# Substitutions in a nanobody against antibiotic biosynthesis monooxygenase

The target is antibiotic biosynthesis monooxygenase from Xanthomonadaceae.

Target sequence: MKLDDWFGGANIVEARAKIVAILTAKPGQARALEELLRGMVAPSRAEPGNLRWDIWQDSAEPGRFVLDELYRDQAAVAAHRGTAHFQHYLAVIDTLAQRQAHVVLPFVVADLVPAPSTREPKPGDAT

Starting nanobody, numbered sequentially: DVQLVESGGGLVQPGGSLRLSCAASESISSINLLAWYRQGPGEQRELVAVIFRSGITAYADSVKGRFTISRDNAKNMVYLLMSNLRPEDTAVYYCNRDLDSPWGQGTQVTVSS

The predicted pose of the binder on its target:
């Protein structure tokens, strides 16, 4: 019996990976940080494995930004980290900001009412 | 490919000034980020200054107030005006762009002790 058969195909859903990065501009560097991050948008979104690359600004601290990045899988995260645009960003970012970044994976949350799967494919669901 | 060629280095006394130049082989007007880096003997290459297409600049703490980066898009030039030079500024200086640009040969700045 293969492992997939034993778990009922639970691994058929491809896992996603996110990067959550928090960037707090050093004094006087908020404008430069914004410019660096704006320059990352187009090349990051053009990566084949990137599904989202968005910039959020802290509502109370204008010099703090949060990057909301979503990738097809962890291999796509590794590919992102190998790009020229990421390496150049990495070479500059510590001059402009305090940086905290985390690669995060889906964490299964059990609701108080189990979410019964009605997402089984049906004829006509594929739009 | 865009090539970036550094020049203007030399020997200078402490407290002196130099202007480094970076000549691009093609238009730089669309390049978002241009930067100067330096590498001292036995050290890792470090960022010195950046200039964005918008004209916004930023500097490493060690050179802030002493160095000025500028760009001239019409002449395809990036400059680094260095003033009040110190022995610790001795390094090979390189300019680079924000994407897939190969490193040039650099230009040596030597500040005598």

All structures and effects on binding described here are computed predictions, not measurements.

## Round 1: alanine 58 to serine

The nanobody's Ala58, in CDR2, grazes the target's Gln29, Ala32 and Leu96. With serine there, predicted affinity falls sharply, and the starting design remains the incumbent, the best so far. The variant has no reliable pose. A hydroxyl may be costly to bury near these partly nonpolar neighbours.

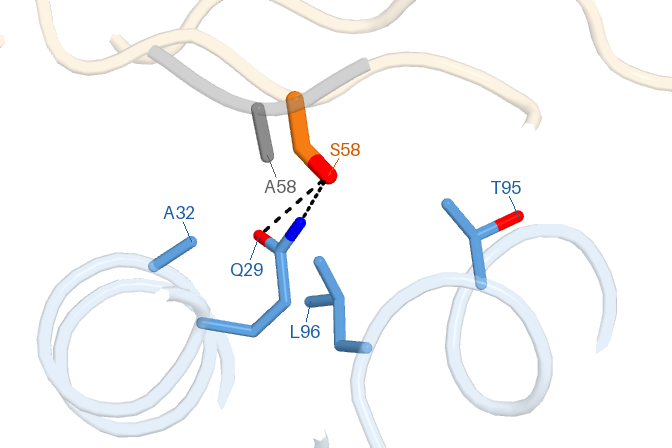
Alanine 58 to serine near target Gln29, Ala32, Thr95 and Leu96, with the old side chain gray, the new orange and target residues blue. The close-ups each come from a single predicted structure, whose polar contacts are dashed; a bond that most other predictions lack is treated as absent in the text.

## Round 2: aspartate 98 to threonine

In CDR3, Asp98 makes only light contact with the target's His88. Threonine lowers predicted affinity and is discarded. The complex cannot be placed with confidence, and so slight an original contact does little to explain the loss.

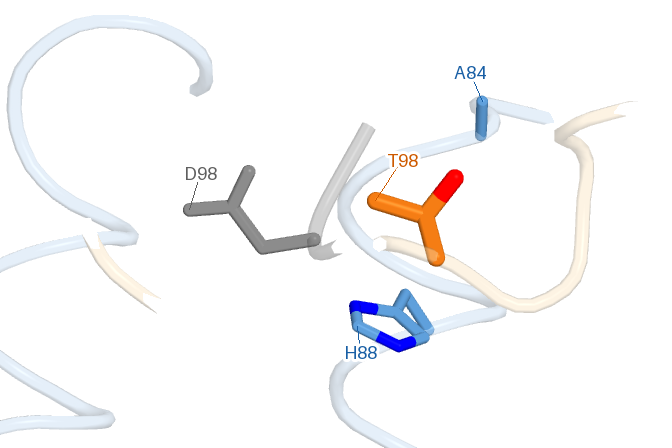
Aspartate 98 to threonine, overlaid on the earlier pose, with target Ala84 and His88.

## Round 3: isoleucine 56 to serine

Ile56 of CDR2 rests against Arg31, Ala32 and Glu35 on a target helix. Predicted affinity drops steeply with serine, so isoleucine stays. No dependable pose emerges. Serine probably lacks the bulk to cover Ala32 and the aliphatic stems of its charged neighbours.

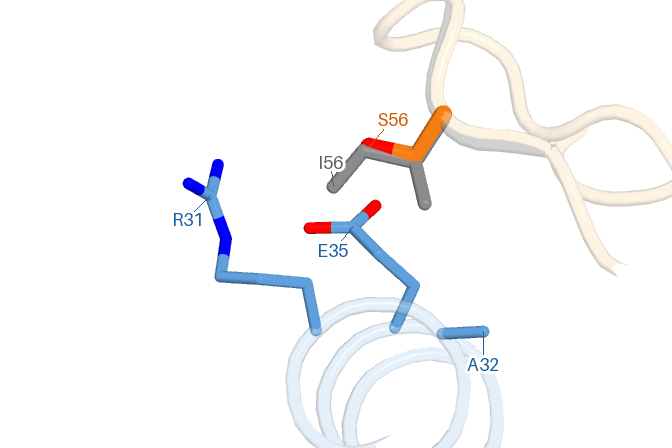
Isoleucine 56 to serine, overlaid on the earlier pose, with target Arg31, Ala32 and Glu35.

## Round 4: isoleucine 56 to arginine

Arginine next replaces the same isoleucine beside the target's Arg31, Ala32 and Glu35. The result is a large fall in predicted affinity, and the incumbent stands. The pose is uncertain. Although arginine could pair with Glu35, it might repel Arg31, and it offers no compact nonpolar surface.

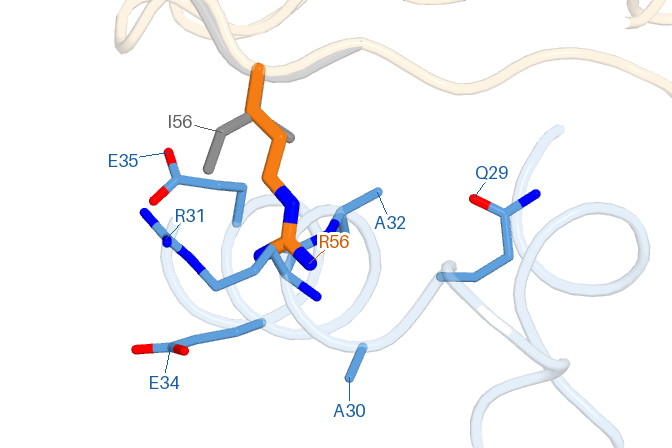
Isoleucine 56 to arginine, overlaid on the earlier pose, with target residues including Arg31, Ala32 and Glu35.

## Round 5: isoleucine 56 to threonine

Threonine now takes Ile56's place against the same helix. Predicted affinity falls, though less than with serine or arginine, and the substitution is dropped. Placement is again unreliable. Threonine shares isoleucine's branching at the beta carbon, which may preserve some fit, but it is smaller and more polar.

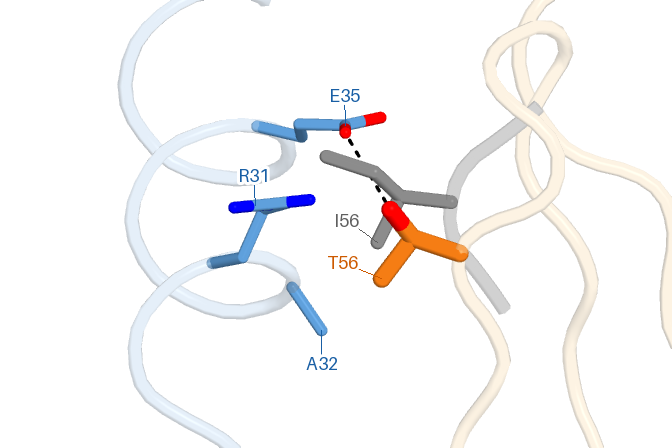
Isoleucine 56 to threonine, with target Arg31, Ala32 and Glu35.

## Round 6: phenylalanine 52 to asparagine

The ring of Phe52, in CDR2, lies against the target's Ala32, Glu35 and Leu36. Asparagine brings a steep decline in predicted affinity and is rejected. The variant lacks a convincing pose, plausibly because a small polar amide cannot replace a broad hydrophobic face.

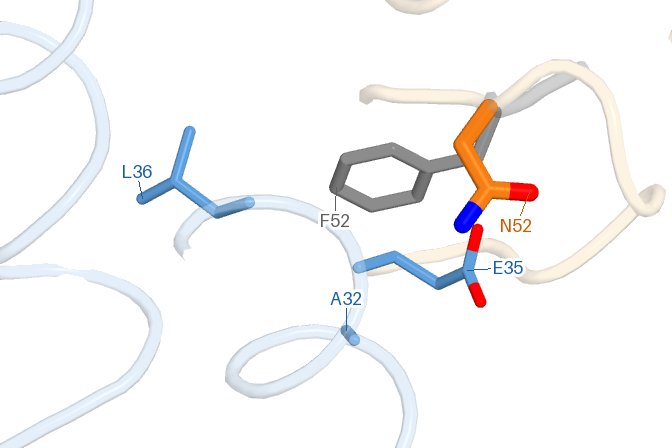
Phenylalanine 52 to asparagine, overlaid on the earlier pose, with target Ala32, Glu35 and Leu36.

## Round 7: phenylalanine 52 to isoleucine

Isoleucine substitutes for the ring that covers the target's Ala32, Glu35 and Leu36. Predicted affinity falls a long way, so phenylalanine is retained. With no trustworthy pose here either, hydrophobicity alone seems insufficient: the ring's size and flatness probably matter.

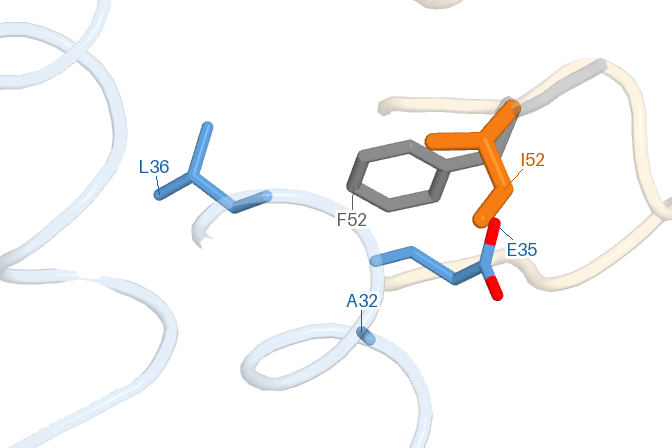
Phenylalanine 52 to isoleucine, overlaid on the earlier pose, with target Ala32, Glu35 and Leu36.

## Round 8: arginine 97 to isoleucine

Arg97 of CDR3 hydrogen bonds through its backbone to the target's His88. With isoleucine, predicted affinity rises, and this variant becomes the incumbent. Ile97 only brushes His88, but the nanobody's Leu99 now settles against that histidine. A shorter, beta-branched side chain may help by changing how the loop sits.

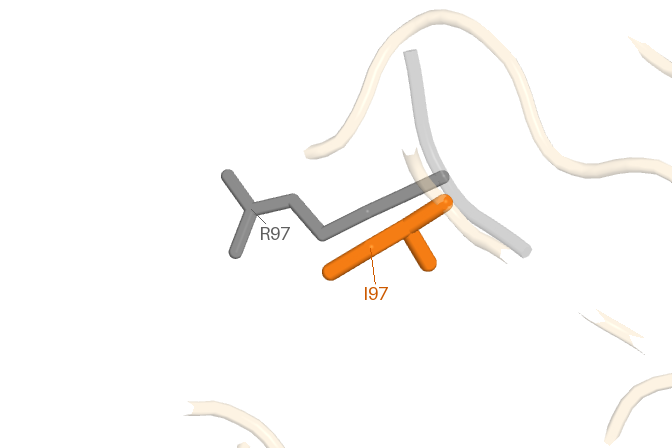
Arginine 97 to isoleucine, with no target residue near enough to draw.

## Round 9: alanine 58 to serine

In the new incumbent, Ala58 still lightly touches the target's Gln29, Ala32 and Leu96. Serine reduces predicted affinity and is not kept. Ser58 does form a hydrogen bond to Gln29, but this presumably fails to repay the cost of stripping water from the hydroxyl.

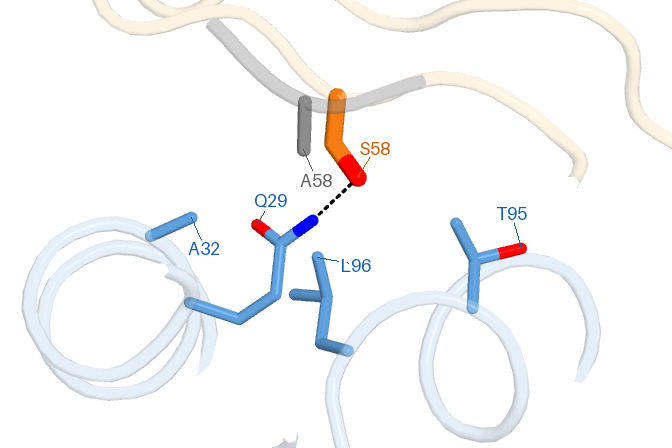
Alanine 58 to serine, with target Gln29, Ala32, Thr95 and Leu96.

## Round 10: isoleucine 56 to serine

With Ile97 in place, Ile56 continues to lean on the target's Arg31, Ala32 and Glu35. Serine sends predicted affinity sharply down, leaving the incumbent unchanged. No credible pose results, suggesting that the altered CDR3 cannot compensate for lost packing in CDR2.

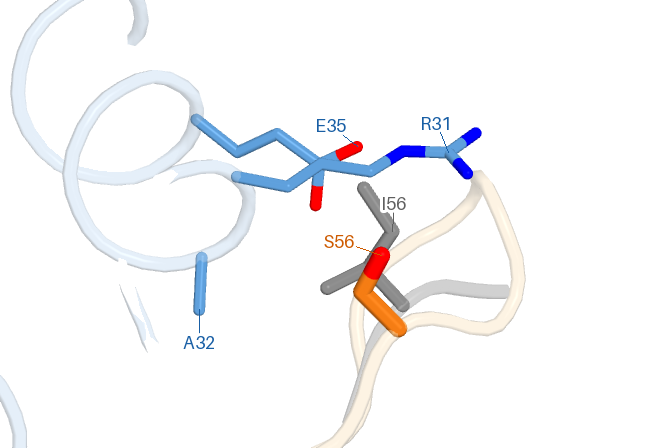
Isoleucine 56 to serine, with target Arg31, Ala32 and Glu35.

## Round 11: serine 54 to aspartate

Ser54 of CDR2, hydrogen bonded to the target's Glu35 in the starting design, only skims it in the incumbent. Aspartate causes a large drop in predicted affinity and is set aside. The pose is uncertain, but repulsion between neighbouring carboxylates is a likely cause.

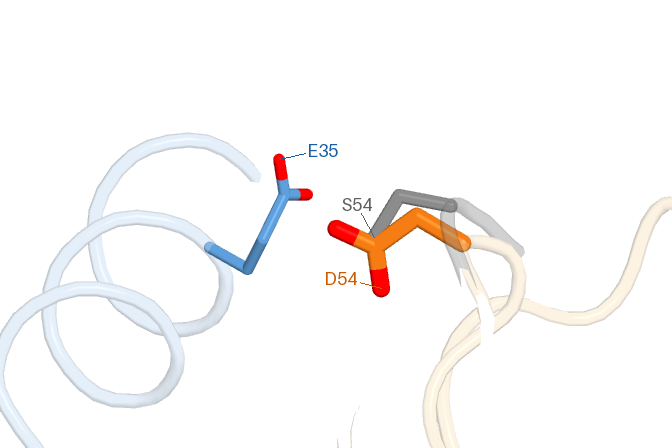
Serine 54 to aspartate, with target Glu35.

## Round 12: isoleucine 56 to leucine

Leucine, an isomer of isoleucine, replaces Ile56 against the target's Arg31, Ala32 and Glu35. Predicted affinity falls heavily, and isoleucine stays. The variant cannot be reliably positioned. Since size and hydrophobicity hardly change, shape probably matters, consistent with the milder loss for beta-branched threonine.

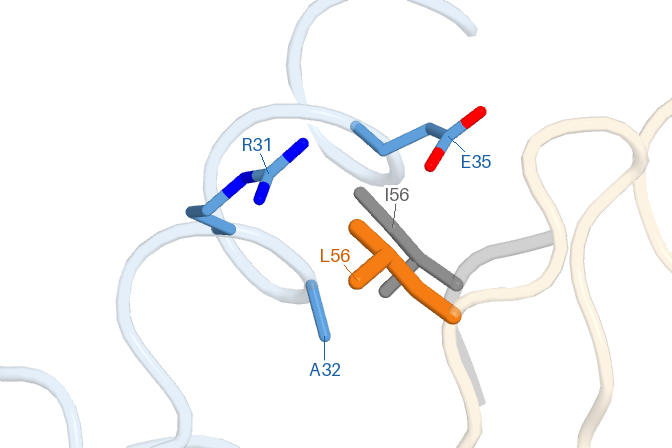
Isoleucine 56 to leucine, with target Arg31, Ala32 and Glu35.

## Round 13: valine 50 to phenylalanine

Val50 of CDR2 sits against the target's Val92. Phenylalanine is rejected after a steep fall in predicted affinity. It yields no secure pose, perhaps because the ring is too large for the space between the proteins.

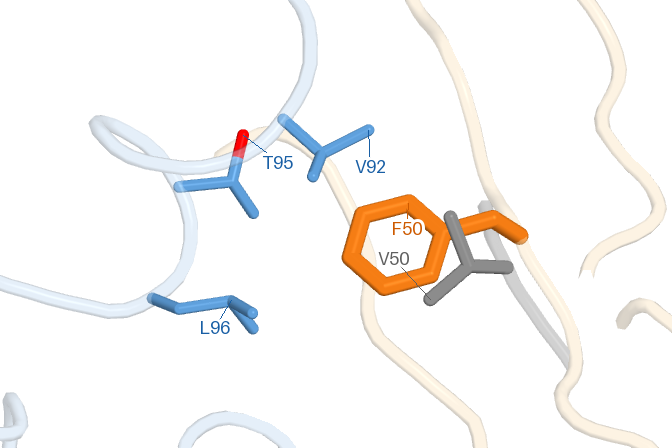
Valine 50 to phenylalanine, with target Val92, Thr95 and Leu96.

## Round 14: leucine 99 to arginine

Leu99, in CDR3, presses against the target's Gln87 and His88. Predicted affinity rises sharply with arginine, making this the new incumbent.

Arg99 itself only grazes the target's Ala84 and His88, but the interface rearranges. The nanobody's Asn96 now packs against His88, and Ile97 makes a backbone hydrogen bond to it. Meanwhile, the nanobody's Leu33 and Val50 lose their packing against His88 and Val92, respectively. The gain may be indirect, with arginine favoring solvent and letting the preceding residues approach the histidine.

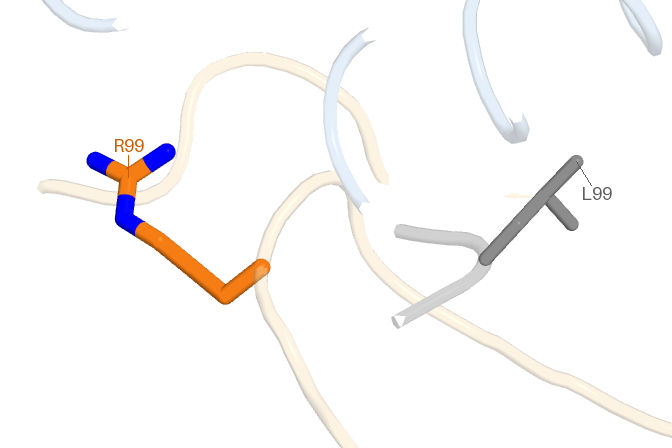
Leucine 99 to arginine, with the old binder overlaid on the new pose and no target residue near enough to draw.

## Round 15: isoleucine 97 to threonine

Ile97 engages the target's His88 through its backbone hydrogen bond. Threonine raises predicted affinity and is carried forward alongside Arg99. The hydrogen bond persists, so the contacts do not explain the gain. Threonine may keep the loop shape that beta branching favors while tolerating water better.

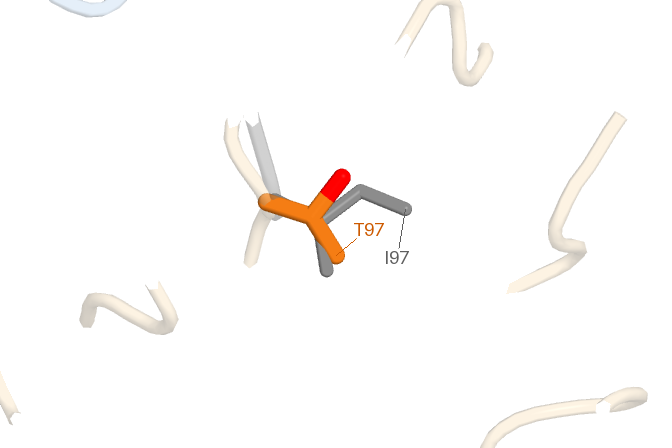
Isoleucine 97 to threonine, with no target residue near enough to draw.

## Round 16: alanine 58 to serine

With Thr97 and Arg99 present, Ala58 remains in glancing contact with the target's Gln29, Ala32 and Leu96. Predicted affinity falls with serine, so alanine is kept. The hydrogen bond to Gln29 reappears, yet losses in every background tested suggest that this site prefers a plain methyl group.

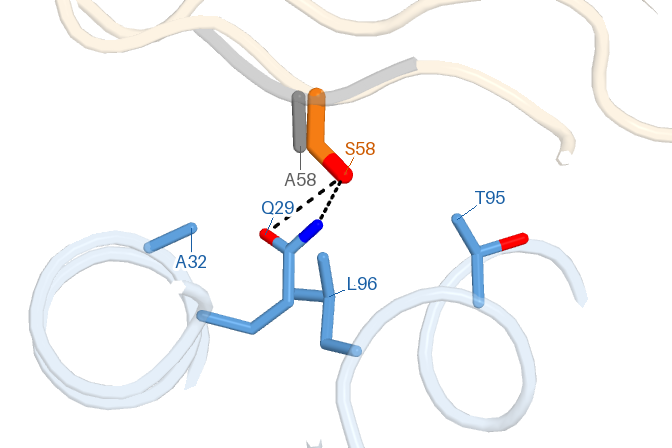
Alanine 58 to serine, with target Gln29, Ala32, Thr95 and Leu96.

## Round 17: tyrosine 59 to arginine

Tyr59 of CDR2 has only marginal contact with the target's Thr95. Arginine leaves predicted affinity essentially unchanged, and the incumbent stands. Arg59 brushes both Gln29 and Thr95, suggesting a peripheral position where neither side chain contributes much.

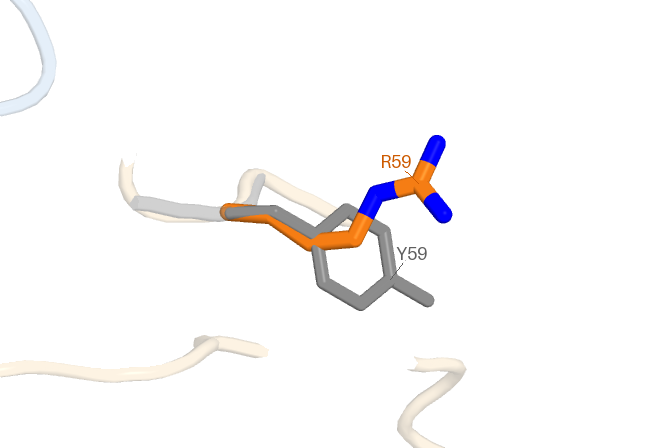
Tyrosine 59 to arginine, with no target residue near enough to draw.

## The final design

The best design carries arginine 97 to threonine, reached by way of isoleucine, and leucine 99 to arginine. Its predicted affinity is far above the starting design's, and its interface is modelled with confidence.

Final sequence: DVQLVESGGGLVQPGGSLRLSCAASESISSINLLAWYRQGPGEQRELVAVIFRSGITAYADSVKGRFTISRDNAKNMVYLLMSNLRPEDTAVYYCNTDRDSPWGQGTQVTVSS

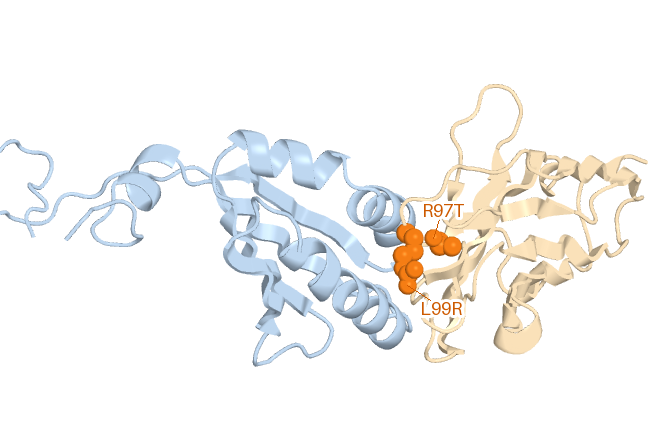
The final complex, with the target pale blue, the binder pale orange and side chains that differ from the start as orange spheres.

## What this target wants from a binder

On the target helix bearing Arg31, Ala32, Glu35 and Leu36, the predictions favor shape-matched hydrophobic packing: the nanobody's aromatic Phe52 and beta-branched Ile56. Every replacement tried at either position lowers predicted affinity. The nanobody's Asn32 adds a hydrogen bond to the backbone of Glu35.

On the helical surface from the target's Ala84 to Thr95, framework Tyr37 meets Ala91 and framework Leu47 covers Val92 and Thr95. In CDR3, Asp100 rests on Ala84, Asn96 packs against His88, and the backbone of Thr97 hydrogen bonds to that histidine. Apart from position 97, these residues were not varied. The predictions favor small, beta-branched threonine at 97 and arginine over leucine at 99, probably for their effects on how the loop sits.

In the nanobody, the predictions argue against a negative charge at 54, a bulky ring at 50, threonine in place of Asp98, and serine at 58, even when it gains a hydrogen bond.